Side-chain substitutions in a minibinder for RuvA

The target is the bacterial Holliday junction branch migration complex subunit RuvA.

Target sequence: MIGYLSGILLHKTPQGVTVDVNGVGYDVVVPLSTFYNLPDVGGRVRLFIHTHVREDALVLFGFQSPLEKQIFLMLTSVSGIGPRLSINILSGIGPDKLLDAVAKGDSARLQAIPGIGRKIAERIALELREKARRISDAEDDRQTAASKVEGAVRDDALSALVNLGYASKAARNALEKTIARMGDAGLETLIREALRII

Starting binder sequence: SDLSPWGMSPEFDRRIERGVRQFVEGLRRVARRVGTPLAADLLREAERAQREMRAGRMSPSDALVAIALIMLRLPKEQSRQVAAEYRRLQ

Here is the predicted structure of the unmutated complex.
Amino acid sequence: MIGYLSGILLHKTPQGVTVDVNGVGYDVVVPLSTFYNLPDVGGRVRLFIHTHVREDALVLFGFQSPLEKQIFLMLTSVSGIGPRLSINILSGIGPDKLLDAVAKGDSARLQAIPGIGRKIAERIALELREKARRISDAEDDRQTAASKVEGAVRDDALSALVNLGYASKAARNALEKTIARMGDAGLETLIREALRII
Amino acid sequence: SDLSPWGMSPEFDRRIERGVRQFVEGLRRVARRVGTPLAADLLREAERAQREMRAGRMSPSDALVAIALIMLRLPKEQSRQVAAEYRRLQ
């Protein structure tokens, strides 16, 4: 089973992408939320993969986060919800808002998604509410830990810029502007982007 | 616009290239002075980044990021000594 791909993006459409991994082109179906976050053609891409195997087909479904993949698998576990419908659900509401709606049993919000009727929405809310709550609780805990890690990364980026001879105020200001523009990122990315504007 | 292959002004790239060169020389002076295996290893990493930059395989900005990360891995006193050597070389 293919669980992960890292390569160069060869082709990018809302219906699917092609990832070149050392000369092998993999066609991958992605949600629109994932599609919009992917780089332009020629960029490096990393995807978490679910391999869907049937007698007559092998289809790769791809996600930019383990959370997206986990929610996809949760949805496909419901009778009447296949992989294509699960992709459409994730395309219509995004993973965080979907998880919240399911955890709260908000079937009206689920019904707003094209292709989701009352029966499917009620089945999702009934069958997945507790599972979504557990995922949501774990995500909240991870977000709190990630906030602490992000503070440490920002401190290291500041130290790195000061070590290069930049004034502490100038370095702090450049990092604040970088984070405001792109959000938190890894240490190398913060340093690189701050250097462009300092 | 008049951008280098890396998407920055040529003047920006040249300034960063000078900074990389001066930091590598400062690190070389500190590594010779302190004589530790760690300082020697980090100097070799910095010299590699400089060579990649000169060869055009690494942007000046990416080379300076590599230097920044190397300075975080040095003991704080040695990082301060490298910064002091850098200031003297300007």

Every structure and outcome here comes from a computer prediction, and none from a laboratory measurement.

We begin with L64G and L69F, both in the binder's third helix. Leu64 rests against the target's Leu164 and Leu195, and Leu69 against its Leu187 and Glu188. If you make these substitutions, predicted binding drops sharply. The binder can no longer be placed reliably on the target. Glycine removes a hydrophobic side chain and tends to loosen a helix, while phenylalanine may be too bulky, so either could be responsible. The starting sequence remains our working design.

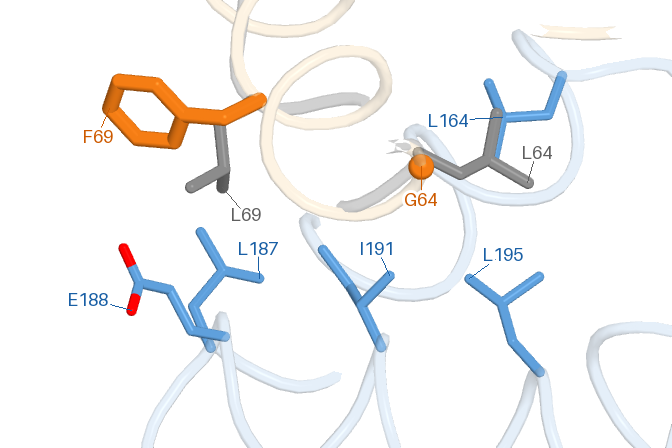
L64G and L69F overlaid on the earlier pose, with old side chains gray, new ones orange, and target residues, including Leu164, Leu187 and Leu195, blue. Here and below, any dashes link polar atoms that lie close in one sampled model; the text goes by what most predictions agree on, which may be fewer bonds.

In the same helix, take V65E and L69K. Val65 sits against the target's Glu188, Ile191 and Arg192, beside the patch that Leu69 covers. The prediction places this pair far below the working design, again without a dependable bound arrangement. Although the target has charges nearby, this surface probably needs nonpolar partners, since burying a charge is costly.

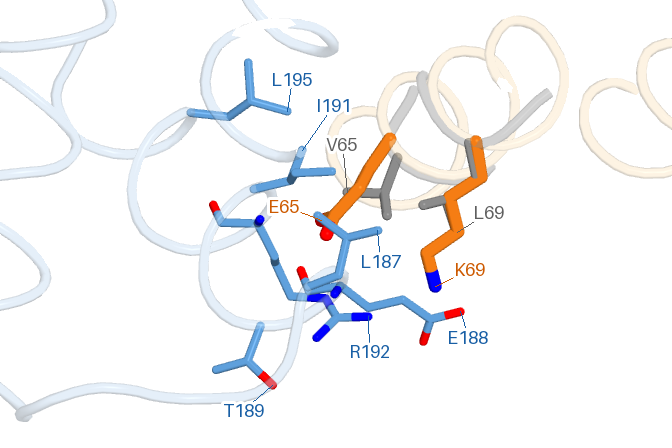
V65E and L69K overlaid on the earlier pose, near target Leu187, Glu188, Ile191 and Arg192.

Now consider F12Y in the first helix and S79Q in the fourth. Phe12 only grazes the target's Leu195 and Arg196, and Ser79 just reaches its Asn163. This variant is predicted to enhance affinity, and it becomes the working design. Tyr12 is still marginal here, but Gln79 forms a hydrogen bond to Asn163. The reach of the longer amide side chain is a plausible reason, though the two substitutions are not separated.

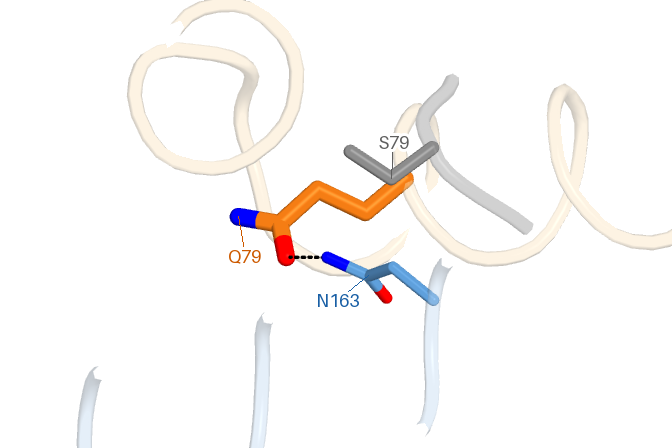
S79Q beside target Asn163.

Next come I16L in the first helix and S61E in the third, where neither old residue has a consistent contact with the target. The computed outcome is a gain, and we keep both. Leu16 still makes no lasting contact, whereas Glu61 lies along the target's Arg192 and Arg196 and forms salt bridges with them. The binder's Arg15 also picks up a hydrogen bond to target Tyr166. Charge pairing is the likelier explanation, although Leu16 could help indirectly.

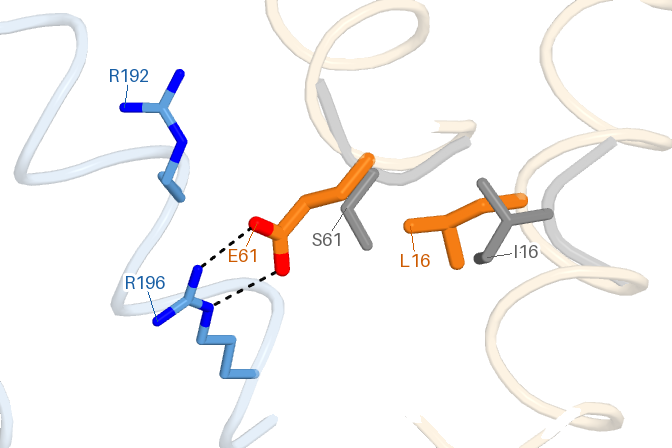
S61E and I16L, with target Arg192 and Arg196.

What happens if we shorten that glutamate, which spans both arginines, by one carbon? Introduced into the working design, E61D produces a loss in predicted binding. Asp61 keeps the salt bridge to target Arg196, but gives up the one to Arg192 and the packing against both. The charge is unchanged, so length appears to matter.

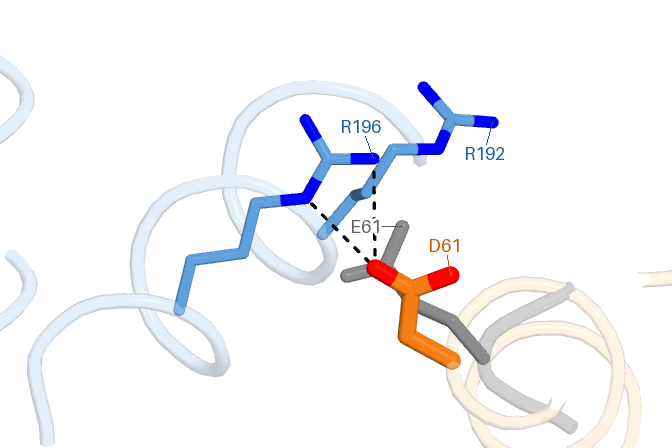
E61D beside target Arg192 and Arg196.

We then combine E61D, at the same arginine pair, with A83H in the fourth helix, where Ala83 lightly brushes the target's Asn163. With both in place, modelled binding goes down steeply. Asp61 again holds only Arg196, and His83 makes a hydrogen bond to the backbone of Asn163. The loss exceeds that for E61D alone, suggesting that histidine carries a cost of its own, which the contacts do not explain.

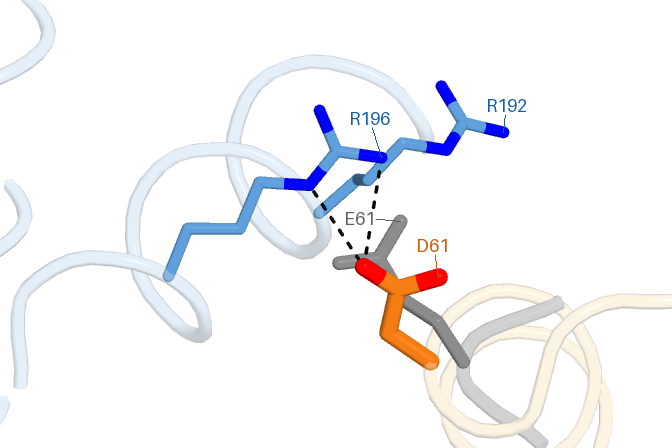
E61D in the design containing A83H, with target Arg192 and Arg196.

Another design pairs E61Y with L69Q, replacing both the bridging glutamate and the leucine that covers target Leu187 and Glu188. The calculation puts it far below the working design. Tyr61 lies against the target's Arg192, Leu195 and Arg196 and bonds to the Arg192 backbone, but it cannot form salt bridges. Gln69 retains only Glu188. The new contacts apparently cannot make up for lost charge pairing and hydrophobic cover.

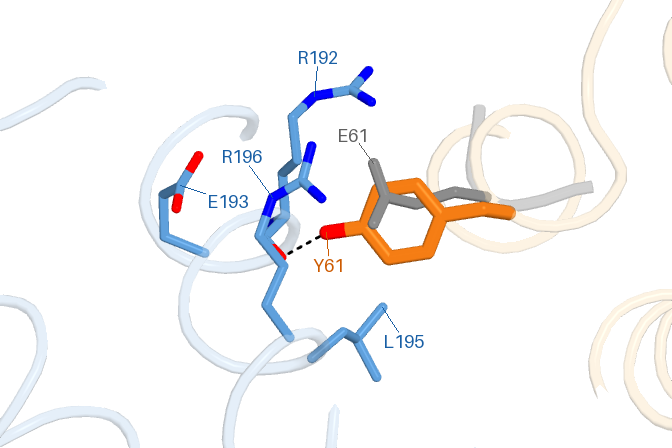
E61Y among target Arg192, Glu193, Leu195 and Arg196.

Back in the first helix, F23A removes a ring that leans on the target's Asn163 and Leu164. This is a predicted affinity-enhancing change, and we carry it forward. Ala23 hardly reaches Leu164, but other binder residues add contacts: Arg15 bonds to the backbone of target Leu195, Ala68 meets Ile191, and Gln79 settles against Asn163. The ring may have been keeping its neighbours from seating fully, so a residue that touches the target is not necessarily helping.

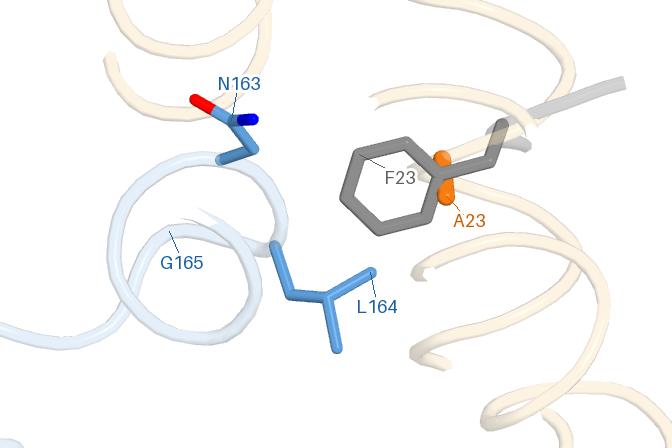
F23A beside target Asn163, Leu164 and Gly165.

Now we try R15E with L64A. Arg15 makes hydrogen bonds to target Tyr166 and the Leu195 backbone, while Leu64 lies against Leu164 and Leu195. Compared with the working design, the expected result is a loss. Glu15 only skims Tyr166, and Ala64 scarcely reaches either leucine. Polar and hydrophobic contacts weaken together, so we cannot say how much each matters.

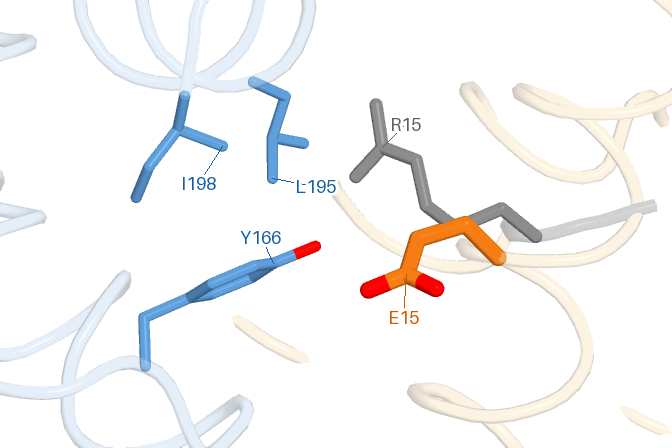
R15E near target Tyr166, Leu195 and Ile198.

Here E61D returns, alongside L72P. Glu61 pairs with the target's two arginines, and Leu72, further along the third helix, covers its Asp156, Ser159 and Ala160. Together these substitutions produce a large loss in computed binding. Asp61 bridges only to Arg196, and Pro72 has no stable contact. Proline lacks the backbone hydrogen that a helix uses for bonding, so it may distort the helix as well as vacate the patch.

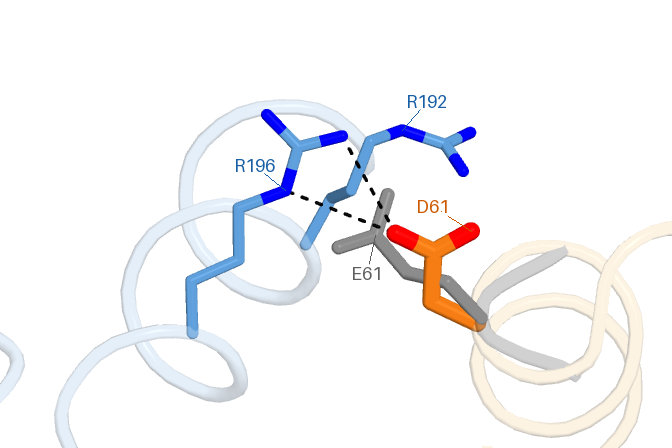
E61D with target Arg192 and Arg196, the old binder overlaid on the new pose.

Staying in the third helix, we make D62T and A68L. Asp62 has a salt bridge to target Arg192, and Ala68 tucks against Leu164 and Ile191. When you make both, predicted binding goes down. Thr62 loses touch with the target, while Leu68 meets Ala160 and Leu164 but not Ile191. The missing salt bridge could account for this, as could crowding in a space suited to alanine.

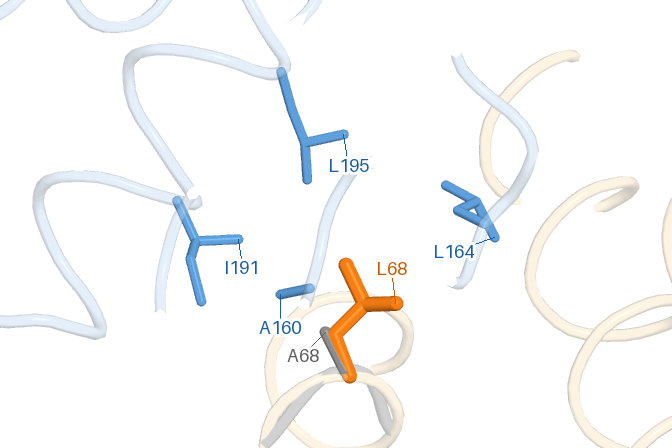
A68L among target Ala160, Leu164, Ile191 and Leu195, the old binder overlaid on the new pose.

In the fourth helix, Y86V replaces a tyrosine that lies over the target's Leu164 and Gly165, where a helix gives way to a loop. The prediction ranks it above the working design, so we adopt it. Val86 touches the same residues, while the binder's Met71 now reaches Leu164, Arg87 rests on Gly165, and Gln90 bonds to the Gly165 backbone. Ala68 loses target Ile191, but on balance the smaller side chain seems to let this end of the binder sit closer.

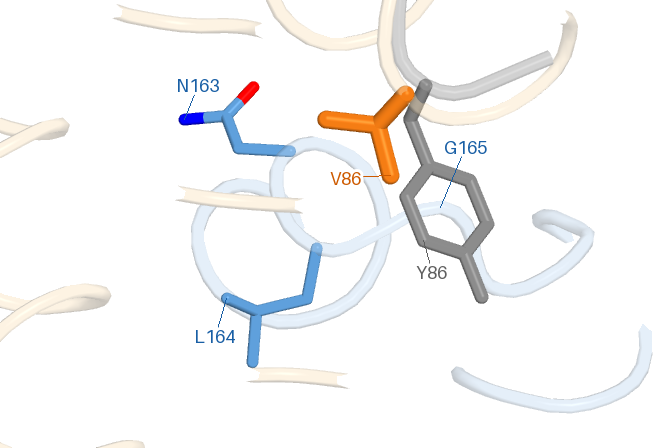
Y86V beside target Asn163, Leu164 and Gly165.

Next we enlarge two side chains with L16Y and A83L. In the current working design, Leu16 grazes target Tyr166 and Ala83 sits against Val162. The variant is modelled as affinity-reducing. Tyr16 bonds to the backbone of target Leu195 and Leu83 still meets Val162, but the binder's Tyr12 loses its packing with Leu195, and Arg15 its bond to Tyr166. Extra bulk at either position may displace useful neighbours.

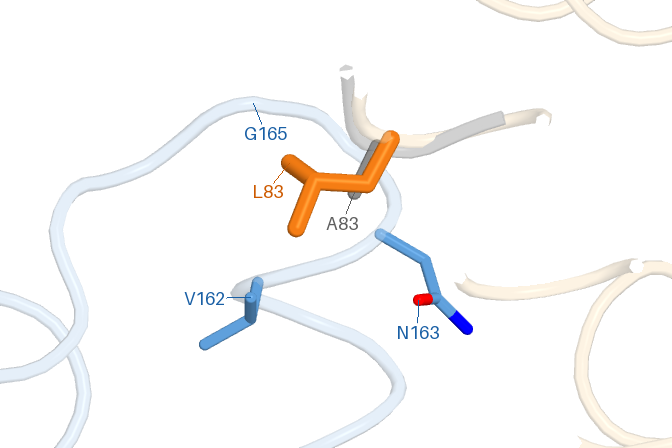
A83L near target Val162, Asn163 and Gly165.

Consider R15K with D62S. Arg15 bonds to target Tyr166 and the Leu195 backbone, and Asp62 pairs with Arg192. The predicted outcome is a wash, and the working design stands. Lys15 bonds instead to the backbone of target Ile198, and Ser62 holds Arg192 through a hydrogen bond. Each position finds a replacement polar contact, which may be why little changes.

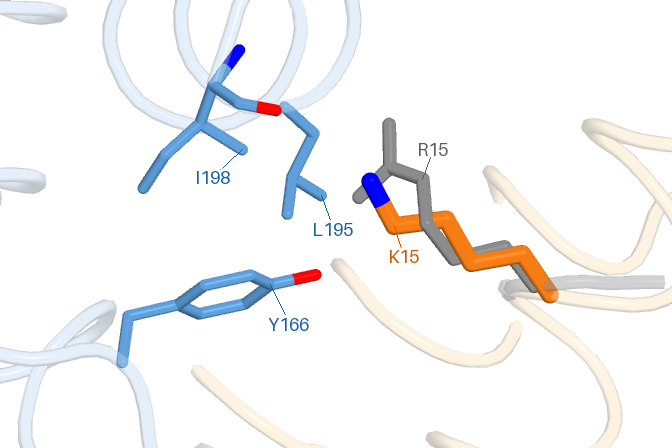
R15K with target Tyr166, Leu195 and Ile198.

R15H changes that same arginine, with its links to target Tyr166 and Leu195, on its own. It produces essentially no net change in expected binding, so we stay with arginine. His15 keeps the Tyr166 hydrogen bond and drops the other, suggesting that the bond to the Leu195 backbone is dispensable.

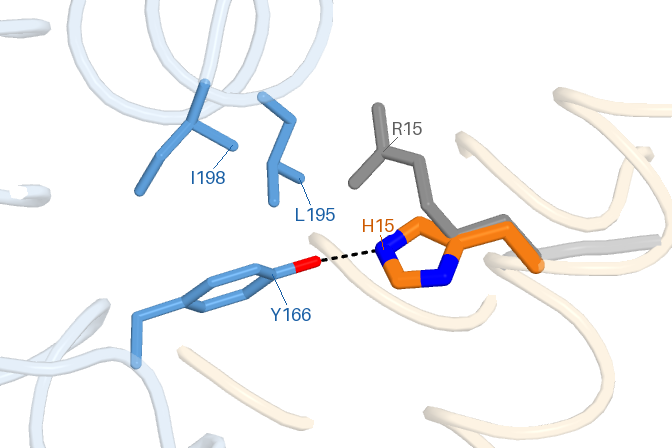
R15H with target Tyr166, Leu195 and Ile198.

V86I adds one carbon to the valine resting on the target's Leu164 and Gly165. If you make this substitution, modelled binding stays about where it is, and valine is retained. Ile86 touches Leu164 alone, the binder's Gln90 loses its bond to Gly165, and Ala83 shifts from target Val162 to Asn163. The site appears to accommodate either branched side chain through small adjustments.

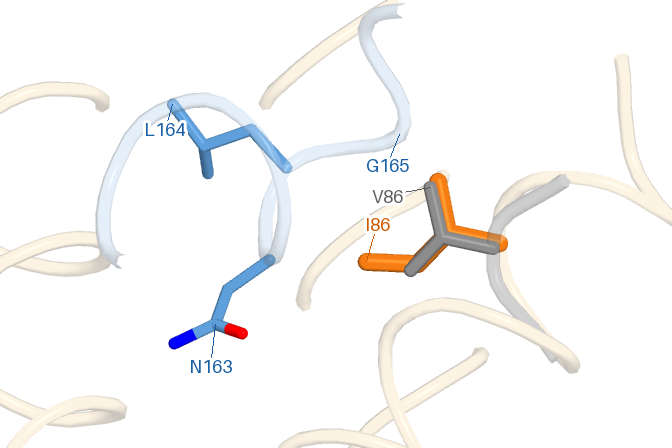
V86I beside target Asn163, Leu164 and Gly165.

Now take S9P with L16M. Ser9 lies in a binder loop with no regular target contact, and Leu16 just brushes target Tyr166. The calculation places this design roughly level with the working design, and neither substitution is kept. Pro9 stays out of the interface, while Met16 reaches target Leu195. That added contact may be too peripheral to matter.

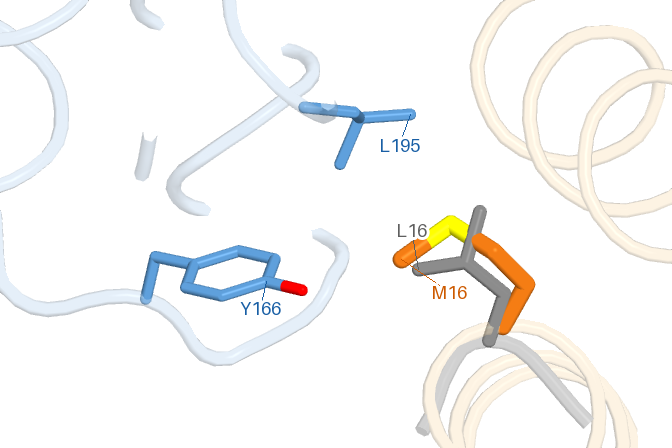
L16M near target Tyr166 and Leu195.

With L72M we change the leucine covering the target's Asp156, Ser159 and Ala160. The variant is predicted to be about neutral for affinity, and leucine stays. Met72 covers the same residues, presumably because it is similarly sized, nonpolar and comfortable in a helix.

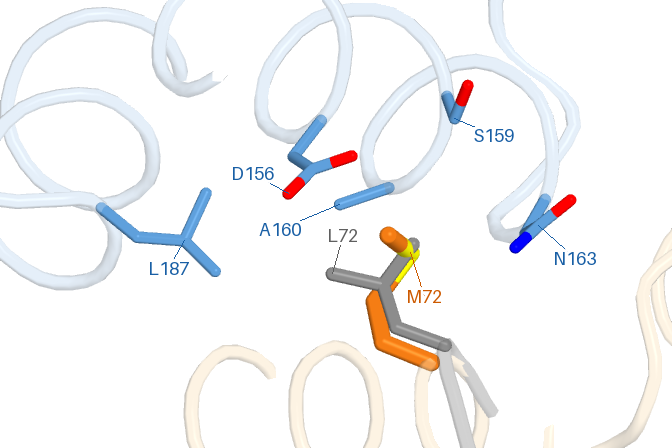
L72M with target residues including Asp156, Ser159 and Ala160.

The best design overall carries F12Y, I16L, F23A, S61E, S79Q and Y86V. It is predicted to bind far better than the starting design, and its interface is modelled with confidence.

Final binder sequence: SDLSPWGMSPEYDRRLERGVRQAVEGLRRVARRVGTPLAADLLREAERAQREMRAGRMSPEDALVAIALIMLRLPKEQQRQVAAEVRRLQ

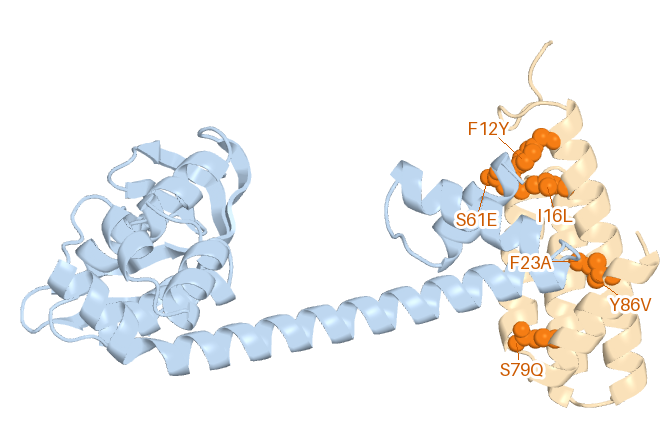
The whole final complex, with the target pale blue, the binder pale orange, and side chains that differ from the start as orange spheres.

So what does this target want from a binder? The predictions favor a nonpolar face on the third helix, with Leu64, Val65, Ala68, Leu69 and Met71 covering the target surface around Leu164, Leu187, Glu188 and Leu195, and leucine or methionine at position 72. Beside that face, they favor a glutamate at binder position 61, long enough to reach target Arg192 and Arg196, and a residue at 62 that can bond to Arg192.

Around the edge, the favored designs have a hydrogen-bonding side chain at binder position 15, where arginine, lysine and histidine all appear to serve, and glutamine at 79 facing target Asn163. They also have compact residues, alanine at 23 and 83 and valine or isoleucine at 86, which seem to let the binder approach the target from Val162 to Gly165.

The predictions argue against aromatic rings at 23 and 86 and against shortening the acid at 61. With less certainty, because those substitutions come in pairs, they also argue against bulk at 68 or 83, and against putting glycine, proline, or charged or polar side chains into the nonpolar face of the third helix.